User: My target is an ovostatin-like protein from Archelosauria.

Target sequence: TTLRYNILLPNKTSGFSLSVQTANASCADSFRAKFDIILSTSYAGKRNISNMAIIDVKMLSGFVPVSSSLQKLREDQKVMLVETKQNHILFYLESVSRKTISFSFSVEQDLPVSNIKPASVLIYDYYETDEHAVAEYKSLCNEAAPESIE

Starting minibinder, 92 residues: SERERELREVARLRREFERGLRDAQRFLREHGAPAMFARYLDQDERHANDLFDRFPADERGEILLEDVREQVERMLDHFDLIKEEVLIRLRQ

A model of the two together, with the target as the first chain:
Amino acid sequence: TTLRYNILLPNKTSGFSLSVQTANASCADSFRAKFDIILSTSYAGKRNISNMAIIDVKMLSGFVPVSSSLQKLREDQKVMLVETKQNHILFYLESVSRKTISFSFSVEQDLPVSNIKPASVLIYDYYETDEHAVAEYKSLCNEAAPESIE
Amino acid sequence: SERERELREVARLRREFERGLRDAQRFLREHGAPAMFARYLDQDERHANDLFDRFPADERGEILLEDVREQVERMLDHFDLIKEEVLIRLRQ
């Protein structure tokens, strides 16, 4: 796993607003839990508009992105490019303005279902990395740990 | 002098960046990439040129050579990501 794009987290300066919502859960099959992640952001930092911004989504343990949902983002021109790394998905945005932009993708659980901890999402300006924001999301299907272990 | 060495290194980094940029631009043309990808390269070029121009004029030493090196490395990595994204879209 390479994290060279996520090197600065300690300062308090933020130029971005970031919210992460989850929706449209399918939890009937605990081995194939699926839901949507909705990312929303706006920029109100030092400039009128941000430089290129990266949204770095850490995957929940046991979850992978649904490839067709990422392809739809490309087809709909919602993102500049998508970089998939081990346990992270990076969405590149050409710029972020005062207007809130939103897009979504789907995630699906491989195995197994357990009490999965929340995962972080980070947005930062590619050239001015002190402008950033952090949010978290958790599984919509994290109702209970597996009931029996033998 | 040490400053003279630093200026030579920044000049080297500028040439490395320009070579990478030209290669990426050629790649976009050869693959008929959508125009938005050229805009991504233009953004990097503007930021890089601003940095390269400001370093020699930085009398207070506020821009470190290592910062310039790190930015060039990140931009060259970005060119590779753009090429990869173009290939992904062409396969669709």
């Amino acid at each position: 796993t390479t994290l060279r794009y996520n090197i600065l987290l300690p300062n308090k300066t933020s130029g971005f607003s970031l919210s992460v919502q989850t929706a449209n859960a399918s939890c009937a099959d605990s081995f194939r839990a699926k839901f949507d992640i909705i990312l929303s952001t706006s920029y109100a930092g030092k400039r009128n508009i941000s430089n290129m911004a990266i949204i770095d989504v850490k995957m929940l343990s046991g979850f992978v992105p649904v490839s067709s949902s990422l392809q739809k983002l490309r087809e709909d021109q919602k993102v500049m490019l998508v970089e998939t790394k081990q346990n992270h998905i990076l969405f590149y945005l050409e710029s972020v303005s005062r207007k809130t932009i939103s897009f979504s993708f789907s995630v699906e659980q491989d195995l197994p279902v357990s009490n999965i901890k929340p995962a972080s999402v980070l947005i930062y300006d590619y050239y001015e990395t002190d402008e950033h924001a952090v949010a978290e999301y958790k599984s919509l299907c994290n109702e209970a740990a597996p009931e029996s272990i033998e | 002098s040490e400053r003279e060495r630093e200026l030579r290194e920044v000049a080297r980094l500028r040439r490395e960046f320009e070579r990478g940029l030209r290669d990426a631009q050629r790649f976009l043309r050869e693959h008929g990439a959508p125009a938005m990808f050229a805009r991504y390269l233009d953004q990097d070029e503007r930021h890089a040129n601003d940095l390269f121009d400001r370093f020699p004029a930085d009398e207070r030493g506020e821009i470190l050579l290592e910062d310039v090196r790190e930015q060039v490395e990140r931009m060259l990595d970005h060119f590779d990501l753009i090429k990869e994204e173009v290939l992904i879209r062409l396969r669709q």

Where is the site?

Advisor: The binder's second helix meets target loop residues Asn51, Met52, Glu94 and Tyr127, plus strand residue Met80. Its third helix runs from the target's Tyr126, across strand residues Tyr92, Leu81 and Glu83, to a target helix bearing Arg74. All structures and outcomes here are computed, not measured.

User: Does Met36Ser in the binder improve binding?

Advisor: No, predicted binding is about the same. Neither side chain holds a steady target contact from this second-helix position, and binder Gln92 loses touch with target Gln71 at no evident cost. Met36 stays.

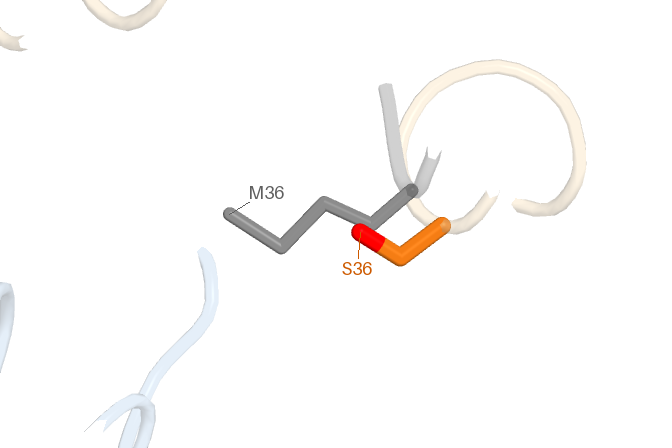
Met36Ser, with the old side chain gray and the new one orange; target residues, blue in other close-ups, are too distant to appear. The close-ups each come from a single predicted structure, whose polar contacts are dashed; some don't hold up in repeat predictions, and the text doesn't count them.

User: Is Arg39Phe an upgrade over the best design so far?

Advisor: No, it's a large predicted downgrade. Arg39, on the second helix, forms a salt bridge with target Glu94, which uncharged phenylalanine cannot do. The candidate has no reliable placement on the target.

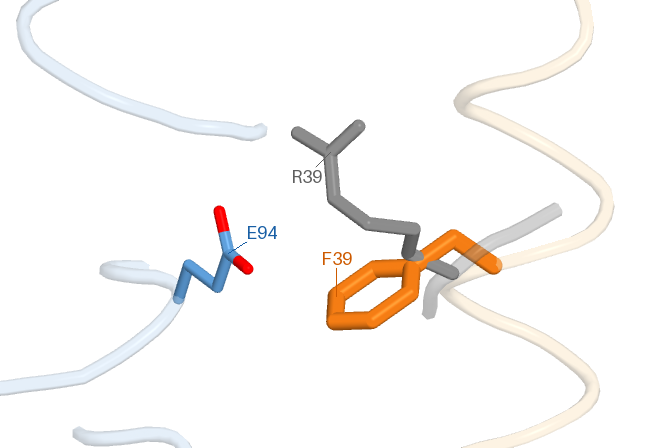
Arg39Phe with target Glu94.

User: Would I be glad or sorry to order Gln43Met?

Advisor: Probably sorry; predicted binding gets far worse. Gln43 reaches from the second helix to hydrogen-bond with the backbone of target Met52. Methionine lacks the amide for that, which may be why the binder's position becomes uncertain.

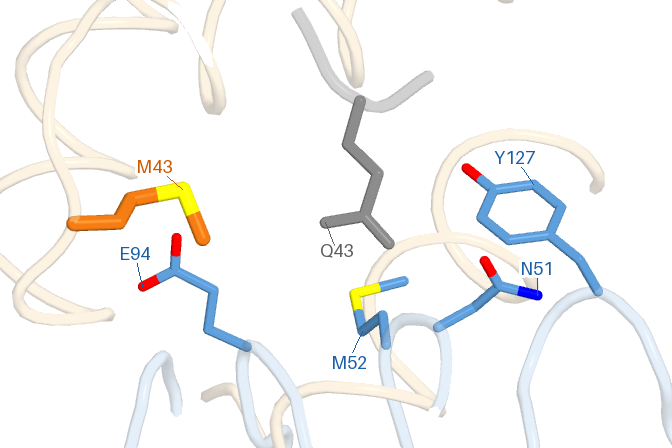
Gln43Met laid onto the earlier pose, with target Asn51, Met52, Glu94 and Tyr127.

User: Should Glu85Leu count as a downgrade or an upgrade?

Advisor: A large predicted downgrade. Glu85, on the third helix, lies against target Arg74 and Leu81 and pairs its charge with that arginine. Leucine gives no dependable complex, suggesting that hydrophobic bulk cannot replace the salt bridge.

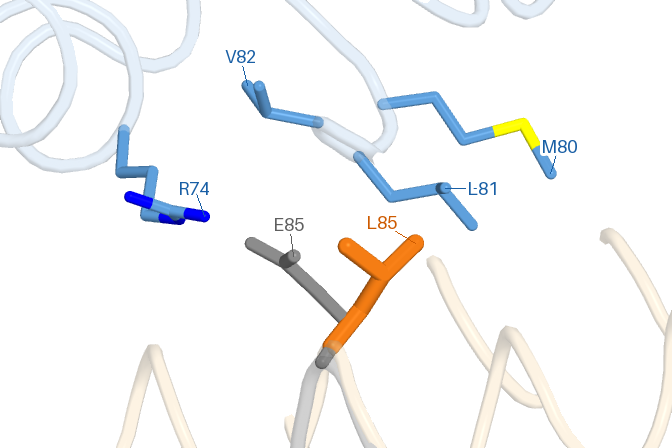
Glu85Leu laid onto the earlier pose, with target Arg74, Met80, Leu81 and Val82.

User: Does Met75Lys improve binding?

Advisor: No, a large regression is predicted. Third-helix Met75 rests against target Tyr127, while the lysine candidate cannot be placed with confidence. A charged tip probably suits that spot less well than a nonpolar one.

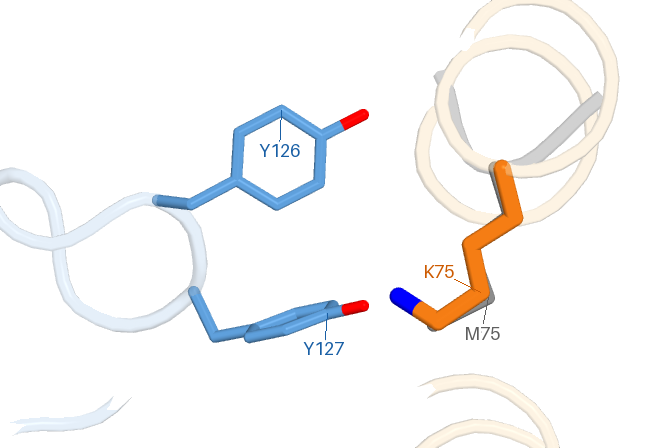
Met75Lys laid onto the earlier pose, with target Tyr126 and Tyr127.

User: Is Leu81Tyr an upgrade?

Advisor: No, it's a steep computed downgrade. The binder's Leu81, on the third helix, sits against target Glu83. Tyrosine leaves the docking unresolved, perhaps because its ring is too large to fit against the strand.

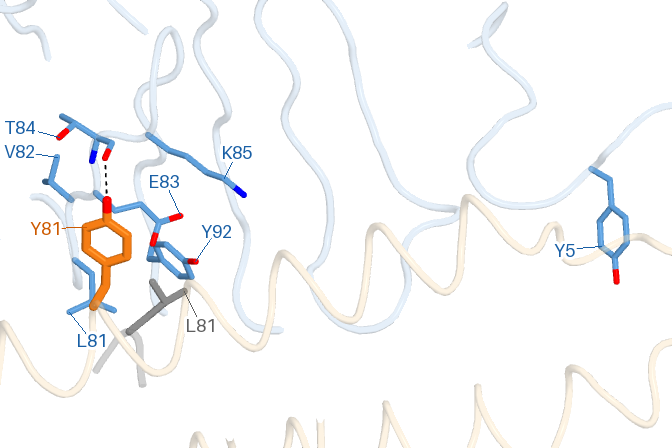
Leu81Tyr with nearby target residues, including Leu81, Glu83 and Tyr92.

User: How would I feel about ordering Arg39Ile?

Advisor: You'd probably regret it; modelled binding is far worse. As with phenylalanine, no trustworthy arrangement emerges. Both changes remove the positive charge facing target Glu94, so that salt bridge appears important.

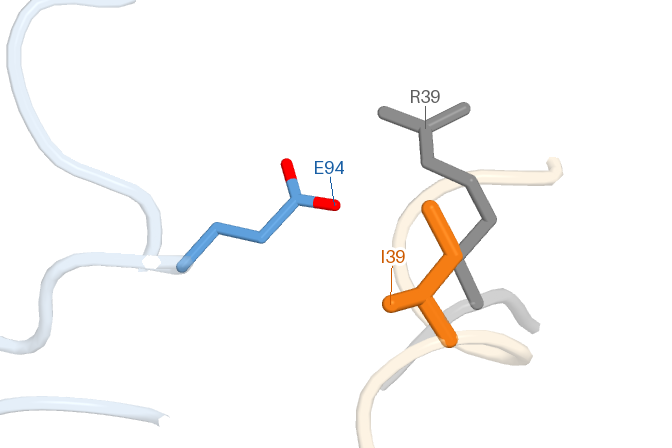
Arg39Ile with target Glu94.

User: Should Ile82Arg be considered a step down or up?

Advisor: A predicted step down. Third-helix Ile82 only grazes target Leu81, and arginine also brushes target Met52 and Met80. The backbone of binder Asp44 gains a hydrogen bond to target Tyr127, but binder Gln43 and His47 lose theirs, and binder Ile88 leaves target Arg74. The longer side chain may shift how both helices sit.

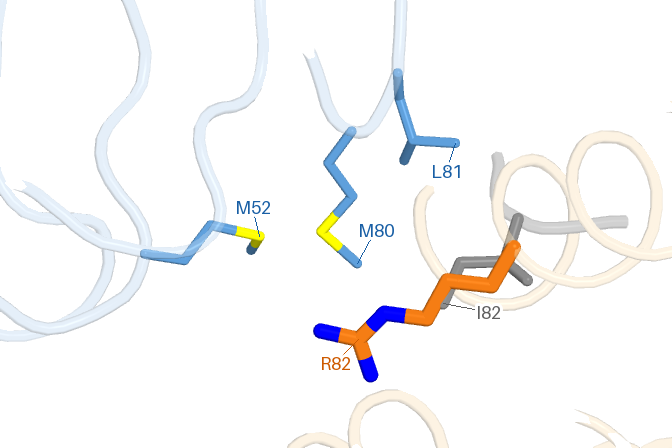
Ile82Arg with target Met52, Met80 and Leu81.

User: Does His78Leu represent an improvement?

Advisor: No, computed binding is essentially unchanged. From the third helix, both side chains contact target Met52 and Tyr92, and leucine adds Tyr126. Binder Phe37 and Gln43 gain packing with target Met80 and Tyr127 respectively, while binder Arg89 loses it with target Arg74. The starting design remains the best so far.

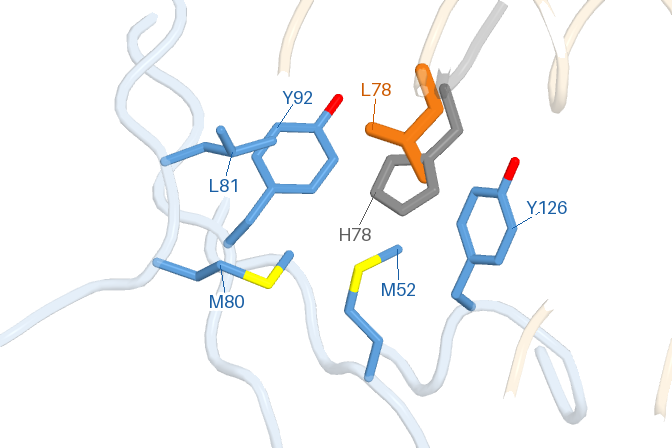
His78Leu with target Met52, Met80, Leu81, Tyr92 and Tyr126.

User: Is Tyr40Met an upgrade?

Advisor: Yes, it's a predicted upgrade. Tyr40, on the second helix, lies against target Met80 and Glu94, whereas methionine meets target Met52 and Met80. A flexible nonpolar chain plausibly fits those methionines better than a rigid ring. This change is carried forward.

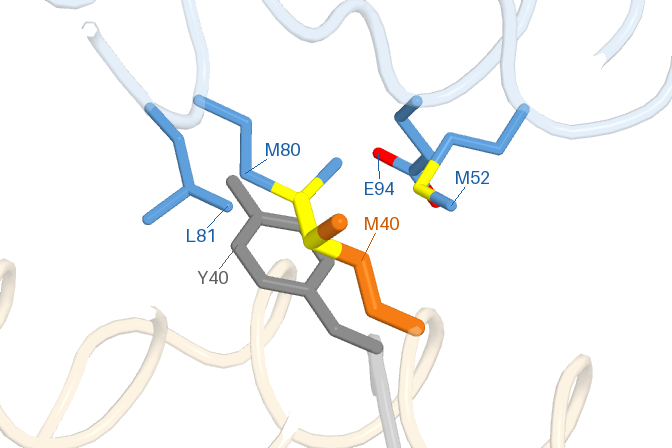
Tyr40Met with target Met52, Met80, Leu81 and Glu94.

User: Would I be glad or sorry to order Asp44His?

Advisor: Probably glad; predicted binding improves greatly. Second-helix Asp44 offers just a hydrogen bond to target Tyr127. His44 bonds to that residue through both side chain and backbone, and nestles against target Tyr126 and Tyr127. Binder Gln43 also gains a hydrogen bond to the backbone of target Glu94. A polar ring seems well suited to these tyrosines, and the change is kept.

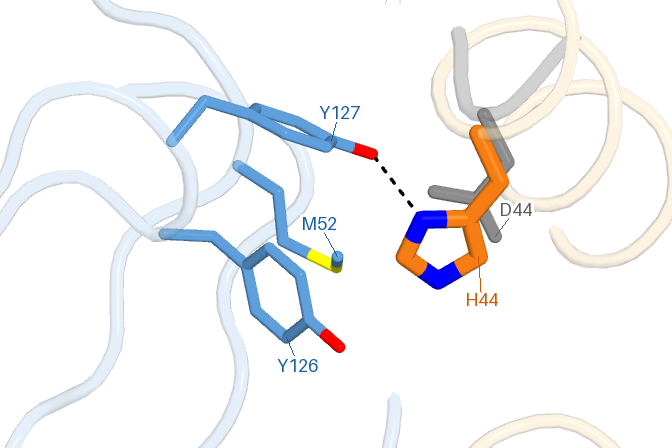
Asp44His with target Met52, Tyr126 and Tyr127.

User: Should Gln43Thr count as a downgrade or an upgrade?

Advisor: A computed downgrade. Gln43 now hydrogen-bonds to the backbones of target Met52 and Glu94 and presses against Met52 and Tyr127. Threonine retains only the Tyr127 contact, and binder Arg39 loses its packing with target Glu94. Taken with the methionine result, this suggests that both reach and polarity matter.

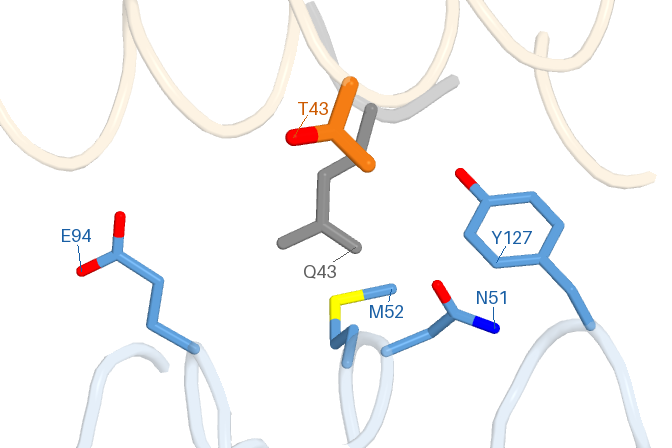
Gln43Thr with target Asn51, Met52, Glu94 and Tyr127.

User: Does Arg74Ala in the binder improve binding?

Advisor: No, the prediction is a large regression. This third-helix arginine lies along target Tyr126 and hydrogen-bonds to its backbone. Alanine manages only a bond from its own backbone to Tyr126, and binder Gln43 loses packing with target Met52. The long side chain probably helps anchor this loop.

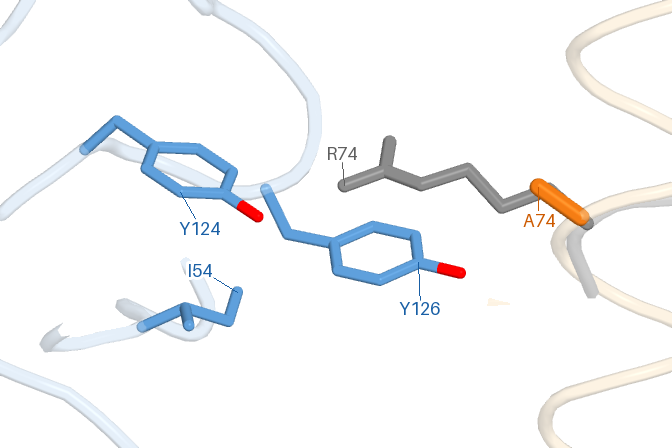
Arg74Ala with target Ile54, Tyr124 and Tyr126.

User: Is His78Ser an upgrade over the best design so far?

Advisor: Yes, it's a modelled upgrade. Serine gives up histidine's contacts with target Met52 and Tyr92 and only skims Tyr126. However, binder Met40 now reaches target Tyr92, binder Leu81 meets target Leu81, and the backbone of binder Arg74 bonds to target Tyr126. A small residue may let its neighbours settle closer. This change is kept too.

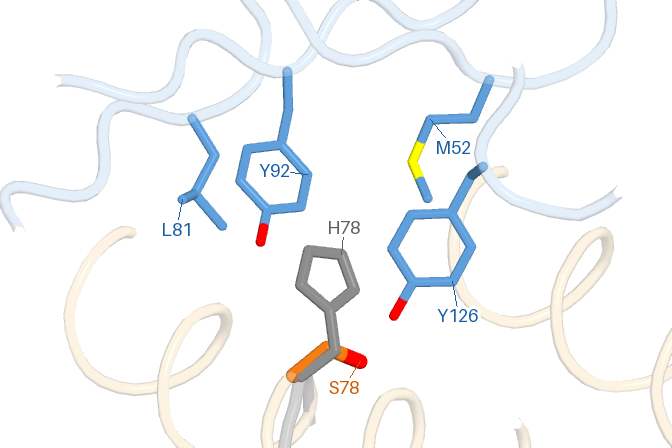
His78Ser with target Met52, Leu81, Tyr92 and Tyr126.

User: How would I feel about ordering Leu81Arg?

Advisor: You'd probably regret it; expected binding gets worse. The binder's leucine touches target Leu81 and Glu83, while arginine keeps only Glu83, with no salt bridge despite the opposite charges. As with tyrosine, a larger, more polar residue seems a poorer fit.

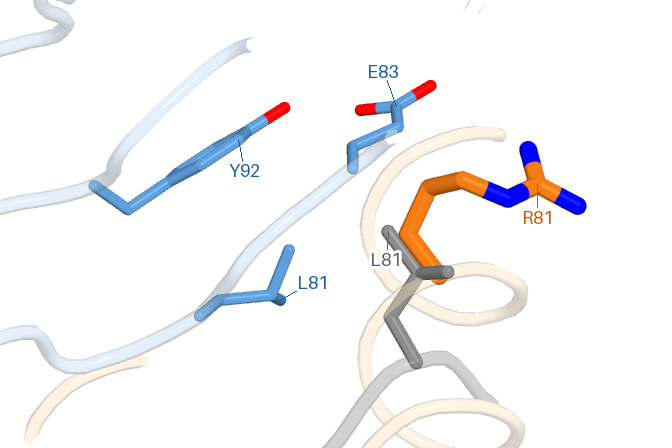
Leu81Arg with target Leu81, Glu83 and Tyr92.

User: Should Ser78Thr be considered a step down or up?

Advisor: A predicted step down. Threonine makes fuller contact with target Tyr126 than serine does, so the contacts alone don't explain the result. Its extra methyl might crowd the fit, or its branching might suit the helix less well.

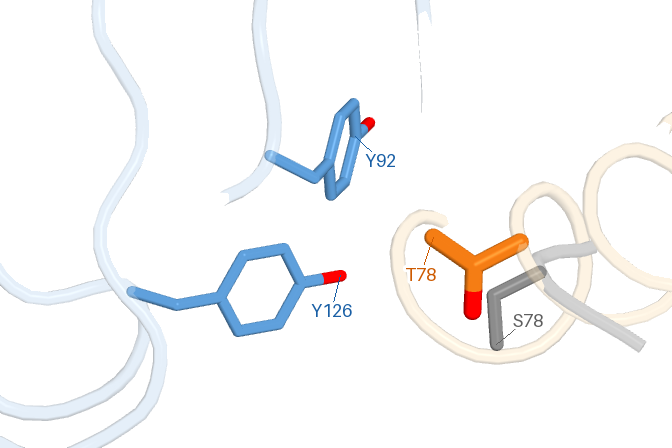
Ser78Thr with target Tyr92 and Tyr126.

User: Does His47Leu improve binding?

Advisor: No, a large regression is predicted. Second-helix His47 hydrogen-bonds to target Asn51 and leans on Tyr127. Leucine touches both but cannot make the bond. Although binder Gln43 gains contact with target Asn51, binder Met40 leaves target Tyr92 and binder His44 loses its backbone bond to target Tyr127. The Asn51 bond may help align this helix.

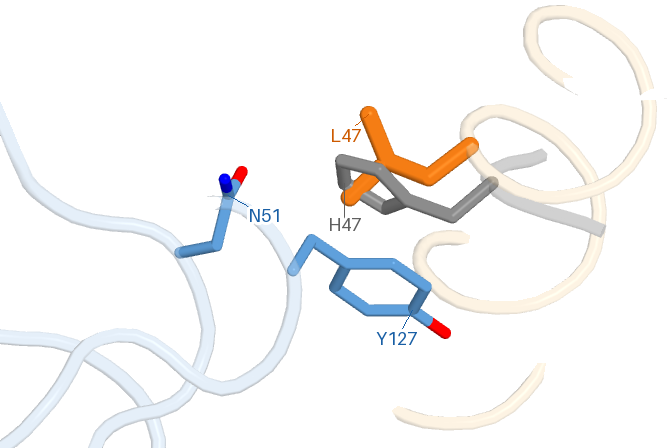
His47Leu with target Asn51 and Tyr127.

User: Which design is best overall?

Advisor: Tyr40Met + Asp44His + His78Ser, which has a confidently modelled interface and is predicted to bind far better than the start.

Its sequence: SERERELREVARLRREFERGLRDAQRFLREHGAPAMFARMLDQHERHANDLFDRFPADERGEILLEDVREQVERMLDSFDLIKEEVLIRLRQ

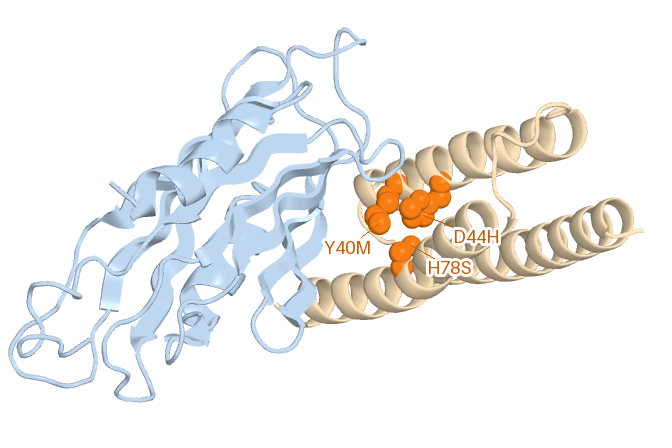
The whole final complex, with the target pale blue, the binder pale orange and the changed side chains as orange spheres.

User: What does this target want from a binder?

Advisor: On the binder's second helix, the predictions favor a positive charge at 39 for target Glu94 and a flexible nonpolar chain at 40 for target Met52, Met80 and Tyr92. They also favor a long amide at 43 to reach the target's backbone, and polar rings at 44 and 47 to hydrogen-bond with target Tyr127 and Asn51.

On the third helix, they favor arginine at 74 and methionine at 75 against target Tyr126 and Tyr127, a small serine at 78, leucine at 81 against the strand, and a negative charge at 85 for target Arg74.

They argue against swapping the salt bridges or the hydrogen bonds at 43 and 47 for hydrophobic side chains, shortening 43 or 74, enlarging 81, or putting a positive charge at 75 or 82. At 78, they favor leaving room over adding contact.